# An antibody Fv against a BrnT family toxin

The starting design was an antibody Fv seated across the N-terminal segment of a bacterial BrnT family toxin. Its heavy chain (HC) covered a strand and a neighbouring helix, while its light chain (LC) met the toxin's first residues and a nearby loop. Every structure and binding outcome here came from computational prediction, not measurement.

Target: MPLYFFHWTEDIIEHLTLNGVSPDDFETVVMDEASEVTTSRSTGRPVRIGFTDDGRLLLCVFDWIDDQETEIEPRTAYEIHA

Starting design: VH: QVQLQESGPGLVKPSETLSLTCTVSGFSIYSDVFHWVRQAPGKGLEWLGVIYSTGRAYYNTPFTSRLTISVDTSKNQFSLKLSSVTAADTAVYYCARISSLSDDHWGQGTLVTVSS VL: EIVLTQSPDFQSVTPKEKVTITCRASQSVNKYLHWYQQKPDQSPKLLIKHASTLLSGIPSRFSGSGSGTDFTLTINSLEAEDAATYYCQQANSNPLTFGQGTKLEIK

Folding the sequences together gives this model.
């Protein structure tokens, strides 16, 4: 799994903050090889599901912005419960 | 345009902590990744670690117990601390910004000599 | 950790010749292999990312190829300014690693 680049915008950071998700939370989940890889049913966007350092289970949604799949534009994230 | 500049003491005594700062100008570091790379005299490049603007860092395996990389986004700076140094840590230390969408940017490098 | 082995370690070359440098990874790095040039007393400079993508401003005489474990940097018509040390670097897995370097000198 390569080291990804994350392209944050103020609007997306604010959106995630309202969901209780920091950029570090998002990056931790996406960068974790143990995270589940899937796609969003509503948008077809890439999704990663995994744990933050403090044990929350997050669903993280993003776009690839390059053909080599190393550049990420975060879209949304929220905590999910079993 | 984008410039990186390493700063710190050029001479460090054995067993002490090597401390360097990289100052980034012409660019905000809020959405990026920054590397530390070193090169012992006459030797090849050695990757030390990388830090994200969020403060999350990844380290080369031999250094995990004595290397700390940190970032201060309000000052556009990131830093390296390497504890318990020996003569083997004598090297030119580079900070770098490397992106898949644009050109790389490197500092000019700073020689740190570990000697009594 | 992924070990990158370059070949040759050193080569003395005549201008206008074709130069080939290889990099072999101890395990697959997919396409996440980069090539750097370092001229004497200078910082490294990225030439090629993702095995084959030339960076903006890099002369077209440079090319890269390969995937998985075997990679090649080619200089099709060597120029005097290409005298430097060349490094491959994998960005597939933490920790990131460099090859040992290949030094090119002009005859």
């Amino acid at each position: 799994m390569p080291l990804y680049f994350f392209h944050w915008t103020e609007d997306i950071i604010e959106h995630l903050t309202l969901n209780g998700v920091s950029p570090d939370d998002f990056e931790t989940v996406v960068m974790d090889e143990a995270s589940e890889v899937t796609t969003s049913r509503s948008t077809g966007r890439p999704v990663r599901i995994g744990f933050t350092d403090d044990g929350r289970l997050l669903l993280c949604v993003f776009d690839w912005i390059d053909d080599q799949e190393t550049e990420i534009e975060p879209r949304t994230a929220y905590e999910i419960h079993a | 345009q984008v410039q990186l500049q390493e700063s710190g003491p050029g001479l460090v005594k054995p067993s002490e902590t090597l401390s360097l700062t990289c100052t980034v100008s012409g660019f905000s570091i809020y959405s990026d990744v920054f590397h530390w790379v070193r090169q012992a005299p006459g030797k090849g490049l050695e990757w030390l670690g990388v830090i994200y603007s969020t403060g999350r860092a990844y380290y080369n395996t031999p250094f995990t117990s004595r290397l700390t990389i940190s970032v201060d986004t309000s000052k556009n700076q990131f830093s390296l601390k390497l504890s318990s140094v020996t003569a083997a840590d004598t090297a030119v230390y580079y900070c770098a910004r490397i992106s898949s969408l644009s050109d790389d940017h490197w500092g000019q490098g700073t020689l740190v000599t570990v000697s009594s | 950790e992924i070990v990158l082995t370059q070949s040759p370690d050193f080569q003395s070359v005549t201008p206008k010749e074709k130069v080939t440098i290889t990099c072999r990874a101890s395990q697959s790095v997919n396409k996440y292999l980069h090539w750097y040039q370092q001229k004497p007393d200078q910082s490294p400079k990225l030439l090629i990312k993702h095995a084959s993508t030339l960076l903006s401003g890099i002369p077209s005489r440079f090319s890269g190829s390969g995937s998985g474990t075997d990679f090649t940097l080619t200089i099709n018509s060597l120029e005097a300014e290409d005298a430097a040390t060349y490094y491959c670097q994998q960005a597939n897995s933490n920790p990131l690693t460099f090859g040992q370097g290949t030094k090119l000198e002009i005859k």

Numbering is sequential along each chain, and residues without an HC or LC label belong to the toxin. At the centre, HC V33 lay against F5 and HC Y52 hydrogen-bonded to the Y4 backbone. HC T54 and HC R56 faced the helix around D24, while LC Y32 spanned P2 and the loop carrying Q68.

## CDR-H2 at the helix

The first variant, HC T54N, replaced a threonine that rested on P23, D24 and E27 and hydrogen-bonded to E27. Predicted binding was weaker. The Fv could not be placed reliably, but asparagine may have been unable to match threonine's compact pairing of hydroxyl and methyl.

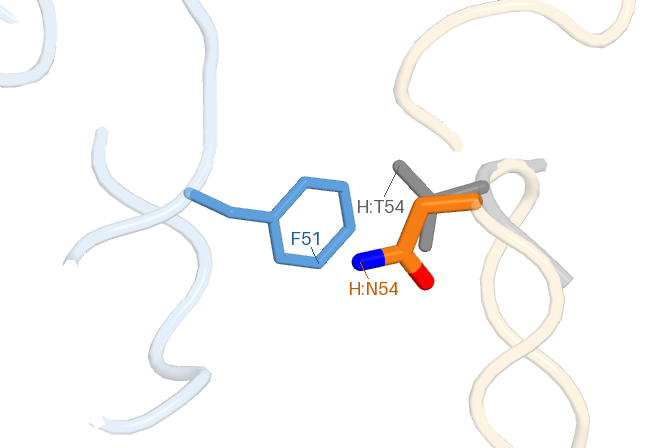
HC T54N near toxin F51, with the old binder laid onto the new pose, the old side chain gray, the new one orange and the target blue. Throughout, dashed lines are the polar contacts of just the one model drawn; the description keeps to bonds found in a majority of the models.

HC T54P put proline at the same helix contact. Predicted affinity decreased sharply, again without a trustworthy pose. Proline has no hydroxyl to offer E27 and may also have distorted the loop.

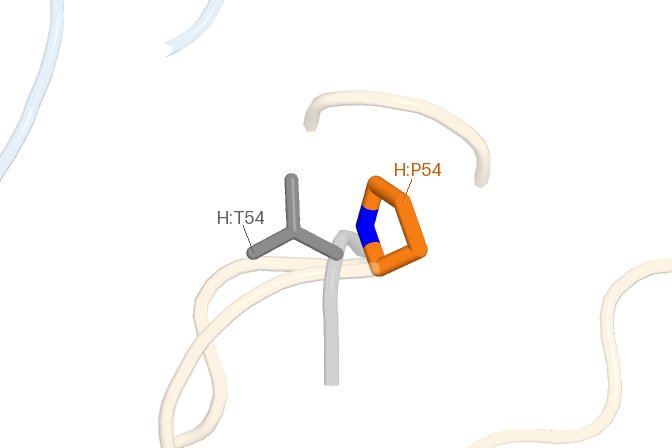
HC T54P, with the old binder laid onto the new pose and no toxin residue close enough to draw.

## The third CDRs and the central strands

HC S99R + LC K31N replaced a serine that grazed F5 and E71 and a lysine that hydrogen-bonded to Q68. The pair was predicted to stabilize the complex and became the current lead. HC R99 lay against F5, hydrogen-bonded to H7 and formed a salt bridge with E71, while LC N31 hardly reached Q68. Arginine's length and charge offered a plausible explanation, although neither replacement was tried alone.

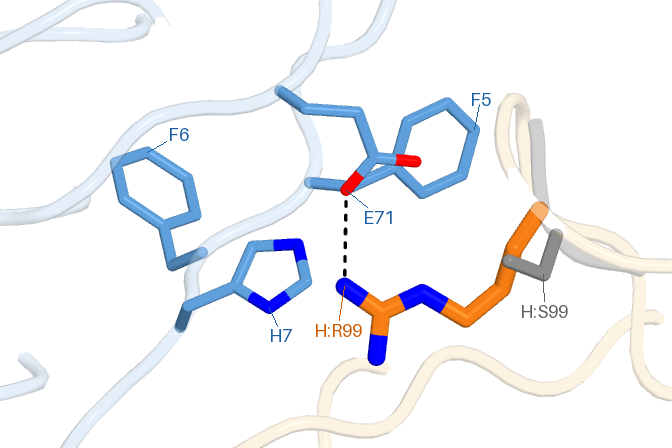
HC S99R with toxin F5, F6, H7 and E71.

HC D104I + LC A91T changed an aspartate with no persistent toxin contact and an alanine that brushed P2 and L3. Predicted affinity increased, and both were carried forward. LC T91 made a backbone-to-backbone hydrogen bond with L3, while HC I104 still had no steady partner. HC I98 gained packing on F5, HC Y52 on L3 and HC Y30 on P23, yet HC R99 lost its hold on F5, H7 and E71. The gain may have reflected a general resettling of the interface, which could not be assigned to either replacement.

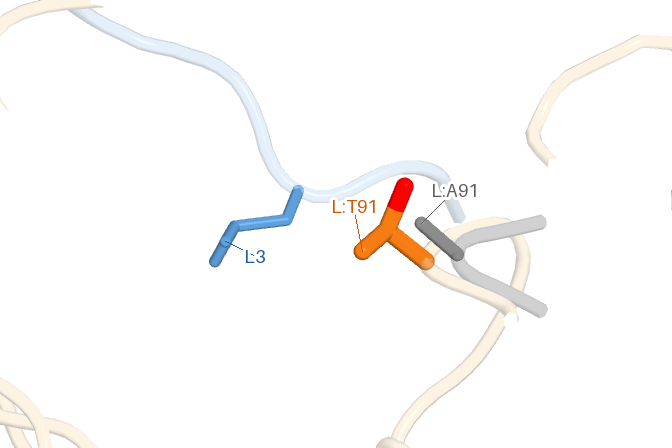
LC A91T with toxin L3.

## The helix face toward M31

HC R56I removed an arginine that formed salt bridges with toxin D24 and D53 and a hydrogen bond with T28. It was predicted to boost binding and joined the current lead. The isoleucine nestled against E27, T28 and M31. Despite its acidic residues, this face apparently suited a compact hydrophobic group, perhaps because exposed salt bridges often repay little of their desolvation cost.

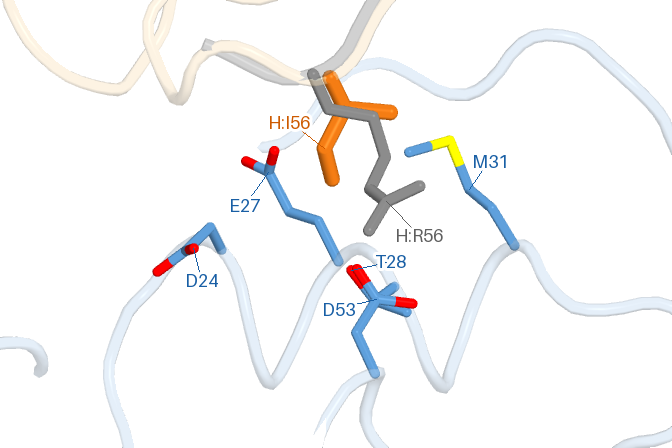
HC R56I with toxin D24, E27, T28, M31 and D53.

## Along the N-terminal strand

In HC S31A + HC S100T, the first serine had hydrogen-bonded to the backbone of F6 and W8, and the second had touched E71. Predicted binding was far weaker, and no dependable pose emerged. A lost hydroxyl, crowding by the added methyl in CDR-H3, or their combination could have been responsible.

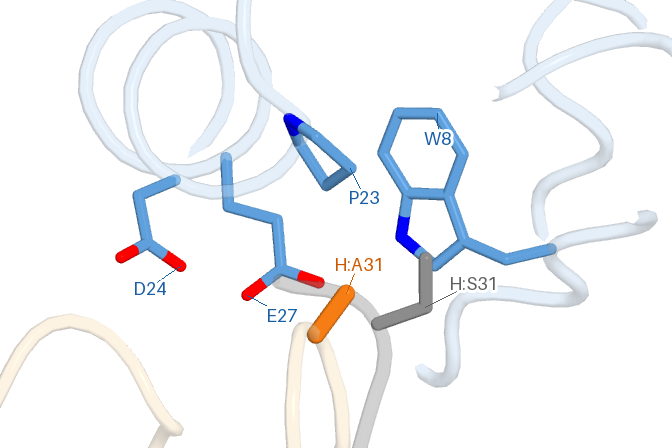
HC S31A near toxin W8, P23, D24 and E27, with the old binder laid onto the new pose.

HC Y52L exchanged a tyrosine that contacted L3, F6 and M31 and hydrogen-bonded to the Y4 backbone. This was predicted to destabilize the complex greatly. The new pose was uncertain, but leucine has neither a broad ring nor a hydroxyl, so it probably could not link strand and helix in the same way.

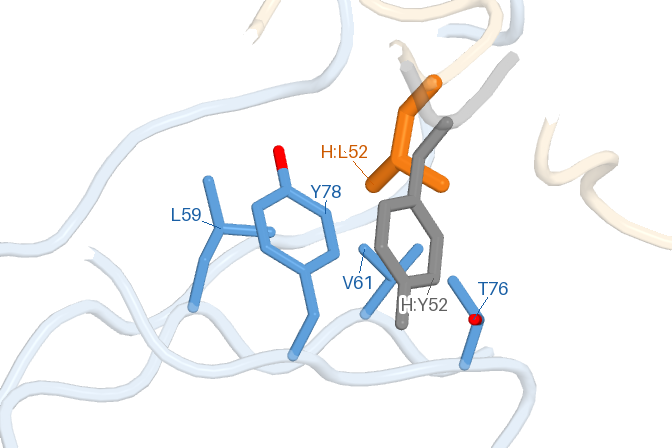
HC Y52L near toxin L59, V61, T76 and Y78, with the old binder laid onto the new pose.

HC S31G returned to the serine bonded to the F6 and W8 backbone. Predicted affinity was essentially unchanged, and the current lead kept serine. Glycine only skimmed those residues, while LC Y32 gained contact with Q68. The serine's hydrogen bonds thus seemed dispensable, making their loss alone an unlikely explanation for the alanine pair's result.

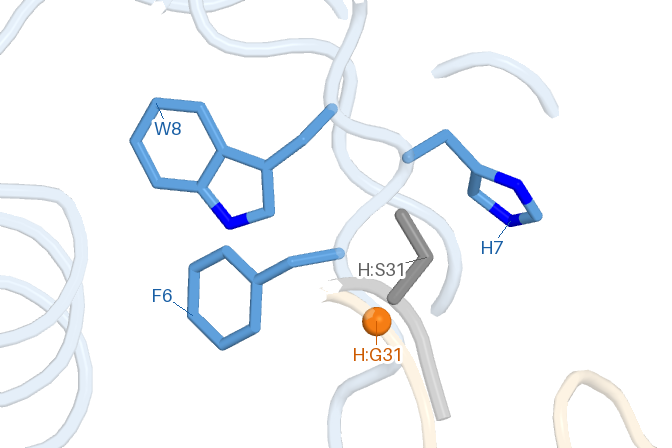
HC S31G with toxin F6, H7 and W8.

## Back at the helix

HC T54R put a long, positive side chain in place of the threonine against P23, D24 and E27. It was predicted to diminish binding severely. Arginine retained only P23 and paired with neither acid, while HC Y30 lost P23 and HC I56 lost M31. Together with asparagine and proline, this suggested that the site depended on threonine's particular shape and short hydrogen bond donor.

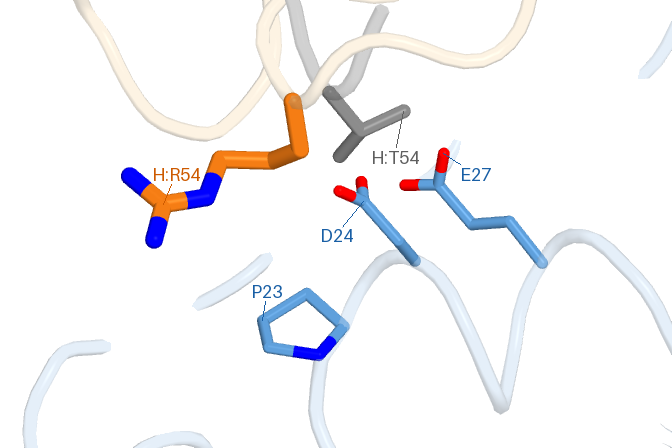
HC T54R with toxin P23, D24 and E27.

HC Y58W + HC R99A altered a tyrosine resting on M31 and an arginine that by then only brushed F5 and H7. Predicted affinity fell steeply, leaving no reliable pose to interpret. The indole may have been too bulky, or the arginine may have mattered more than its contacts implied.

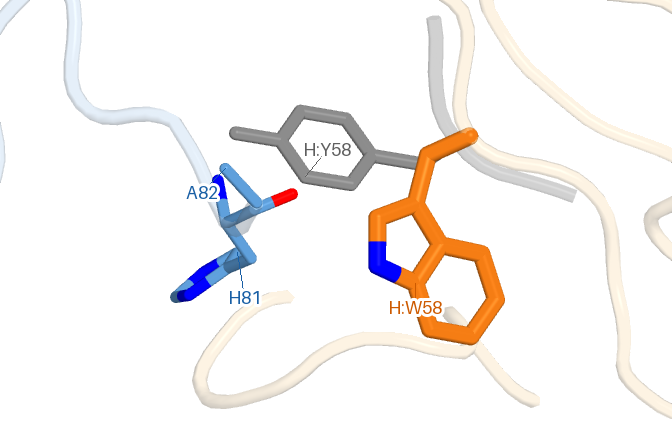
HC Y58W near toxin H81 and A82, with the old binder laid onto the new pose.

## The first CDR of each chain

HC S31Y + LC Y32I replaced the serine at the F6 and W8 backbone, along with a tyrosine that covered P2 and hydrogen-bonded to the backbone of Q68 and E69. Predicted binding was much weaker. The pose shifted, with HC Y31 against W8 and I13, LC I32 against P2 and T70, HC Y30 off W8 and HC T54 off P23. Either added bulk or lost hydrogen bonds to the loop could have moved the Fv.

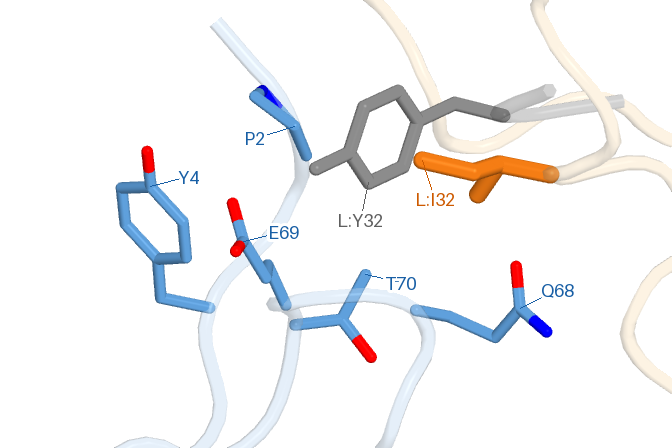
LC Y32I with toxin P2, Y4, Q68, E69 and T70.

HC V33T swapped a methyl for a hydroxyl on the residue lying against F5. Predicted binding was stronger, and this variant became the current lead. Threonine kept the F5 contact, while HC H35 gained packing on L3 and LC Y32 on Q68. The hydroxyl showed no hydrogen bond to the toxin, so the contacts did not fully explain the gain.

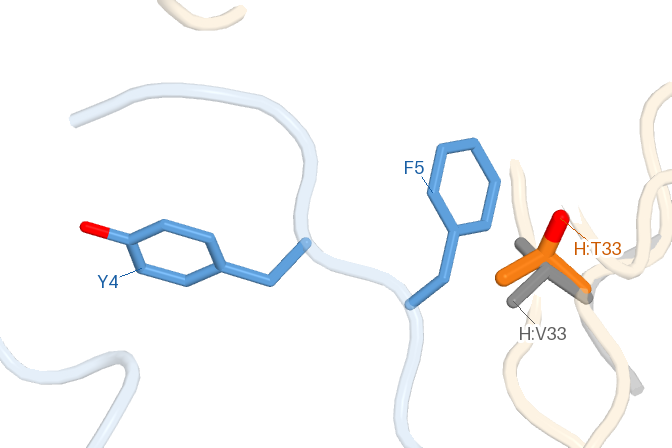
HC V33T with toxin Y4 and F5.

## The light chain at the N-terminus

LC Y32R + LC N92P changed the tyrosine spanning P2, Q68 and T70 and an asparagine that scarcely met M1 and P2. The pair was predicted to destabilize the complex substantially. LC R32 kept the hydrogen bond to the Q68 backbone but lost P2. LC P92 touched P2, L3 and T70 and made a backbone hydrogen bond with L3, while LC T91 lost its own. HC H35 also left L3, and HC I56 left M31, so the new contacts may have displaced more useful ones.

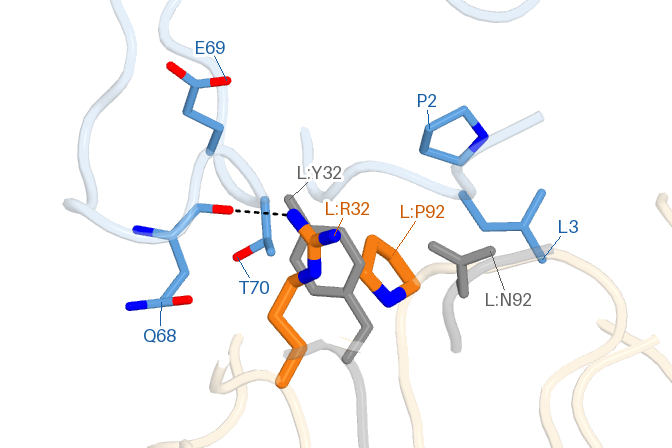
LC Y32R + LC N92P with toxin P2, L3, Q68, E69 and T70.

LC N92W changed only that asparagine beside M1 and P2. Predicted affinity decreased. Tryptophan lay against P2, and although some contacts appeared elsewhere, HC H35 lost its packing on L3 and LC Y32 its packing on Q68. As with the proline pair, filling this space may have disturbed the arrangement around L3.

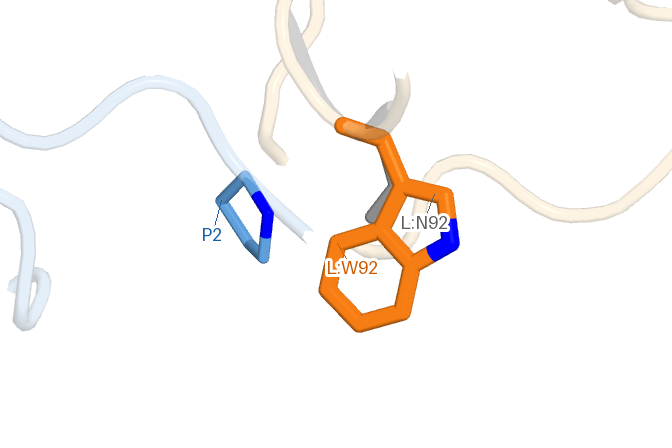
LC N92W with toxin P2.

## The rim near W8

HC Y30F removed the hydroxyl from a ring that touched W8, I13 and P23. Predicted binding stayed about the same, and tyrosine was retained. Phenylalanine contacted only W8, suggesting that the hydroxyl and the other two contacts contributed little.

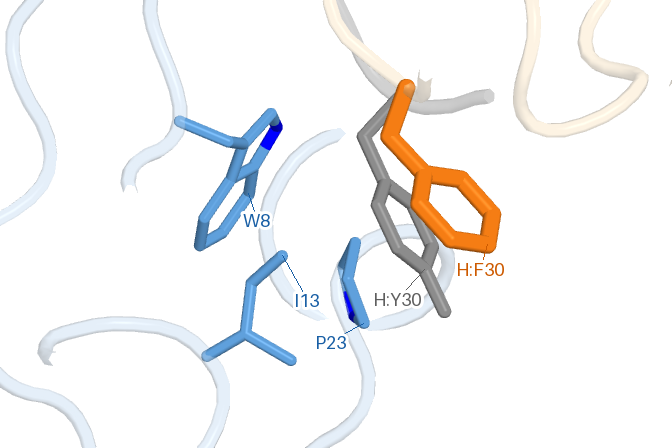
HC Y30F with toxin W8, I13 and P23.

## The whole interface

The best design carried HC V33T + HC R56I + HC S99R + HC D104I + LC K31N + LC A91T. Its predicted binding was far stronger than the start's, and its interface was modelled with confidence.

Final design: VH: QVQLQESGPGLVKPSETLSLTCTVSGFSIYSDTFHWVRQAPGKGLEWLGVIYSTGIAYYNTPFTSRLTISVDTSKNQFSLKLSSVTAADTAVYYCARIRSLSDIHWGQGTLVTVSS VL: EIVLTQSPDFQSVTPKEKVTITCRASQSVNNYLHWYQQKPDQSPKLLIKHASTLLSGIPSRFSGSGSGTDFTLTINSLEAEDAATYYCQQTNSNPLTFGQGTKLEIK

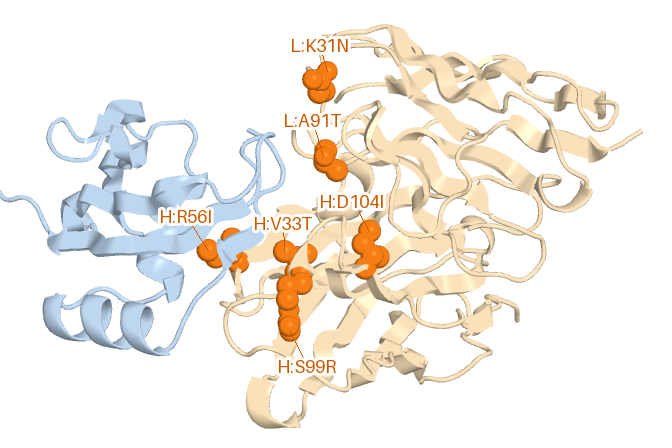
The final complex, with the toxin pale blue, the Fv pale orange and side chains that differ from the start as orange spheres.

The predictions favored a binder that enclosed the toxin's hydrophobic N-terminal residues and hydrogen-bonded to its backbone. HC T33, HC I98 and HC L101 surrounded F5, while HC H35, LC T91 and LC L96 held L3. Tyrosine was preferred at HC 52, and probably at LC 32, where a ring and a hydroxyl could both be used. Against the helix, the preference was for a small, hydrogen-bonding threonine at HC 54 and a hydrophobic isoleucine at HC 56. The hydroxyls of HC Y30 and HC S31 appeared optional, and HC R99 was supported only by paired replacements. The predictions argued against offering arginine to the acidic helix, giving up the ring at HC 52, or adding bulk at LC 92.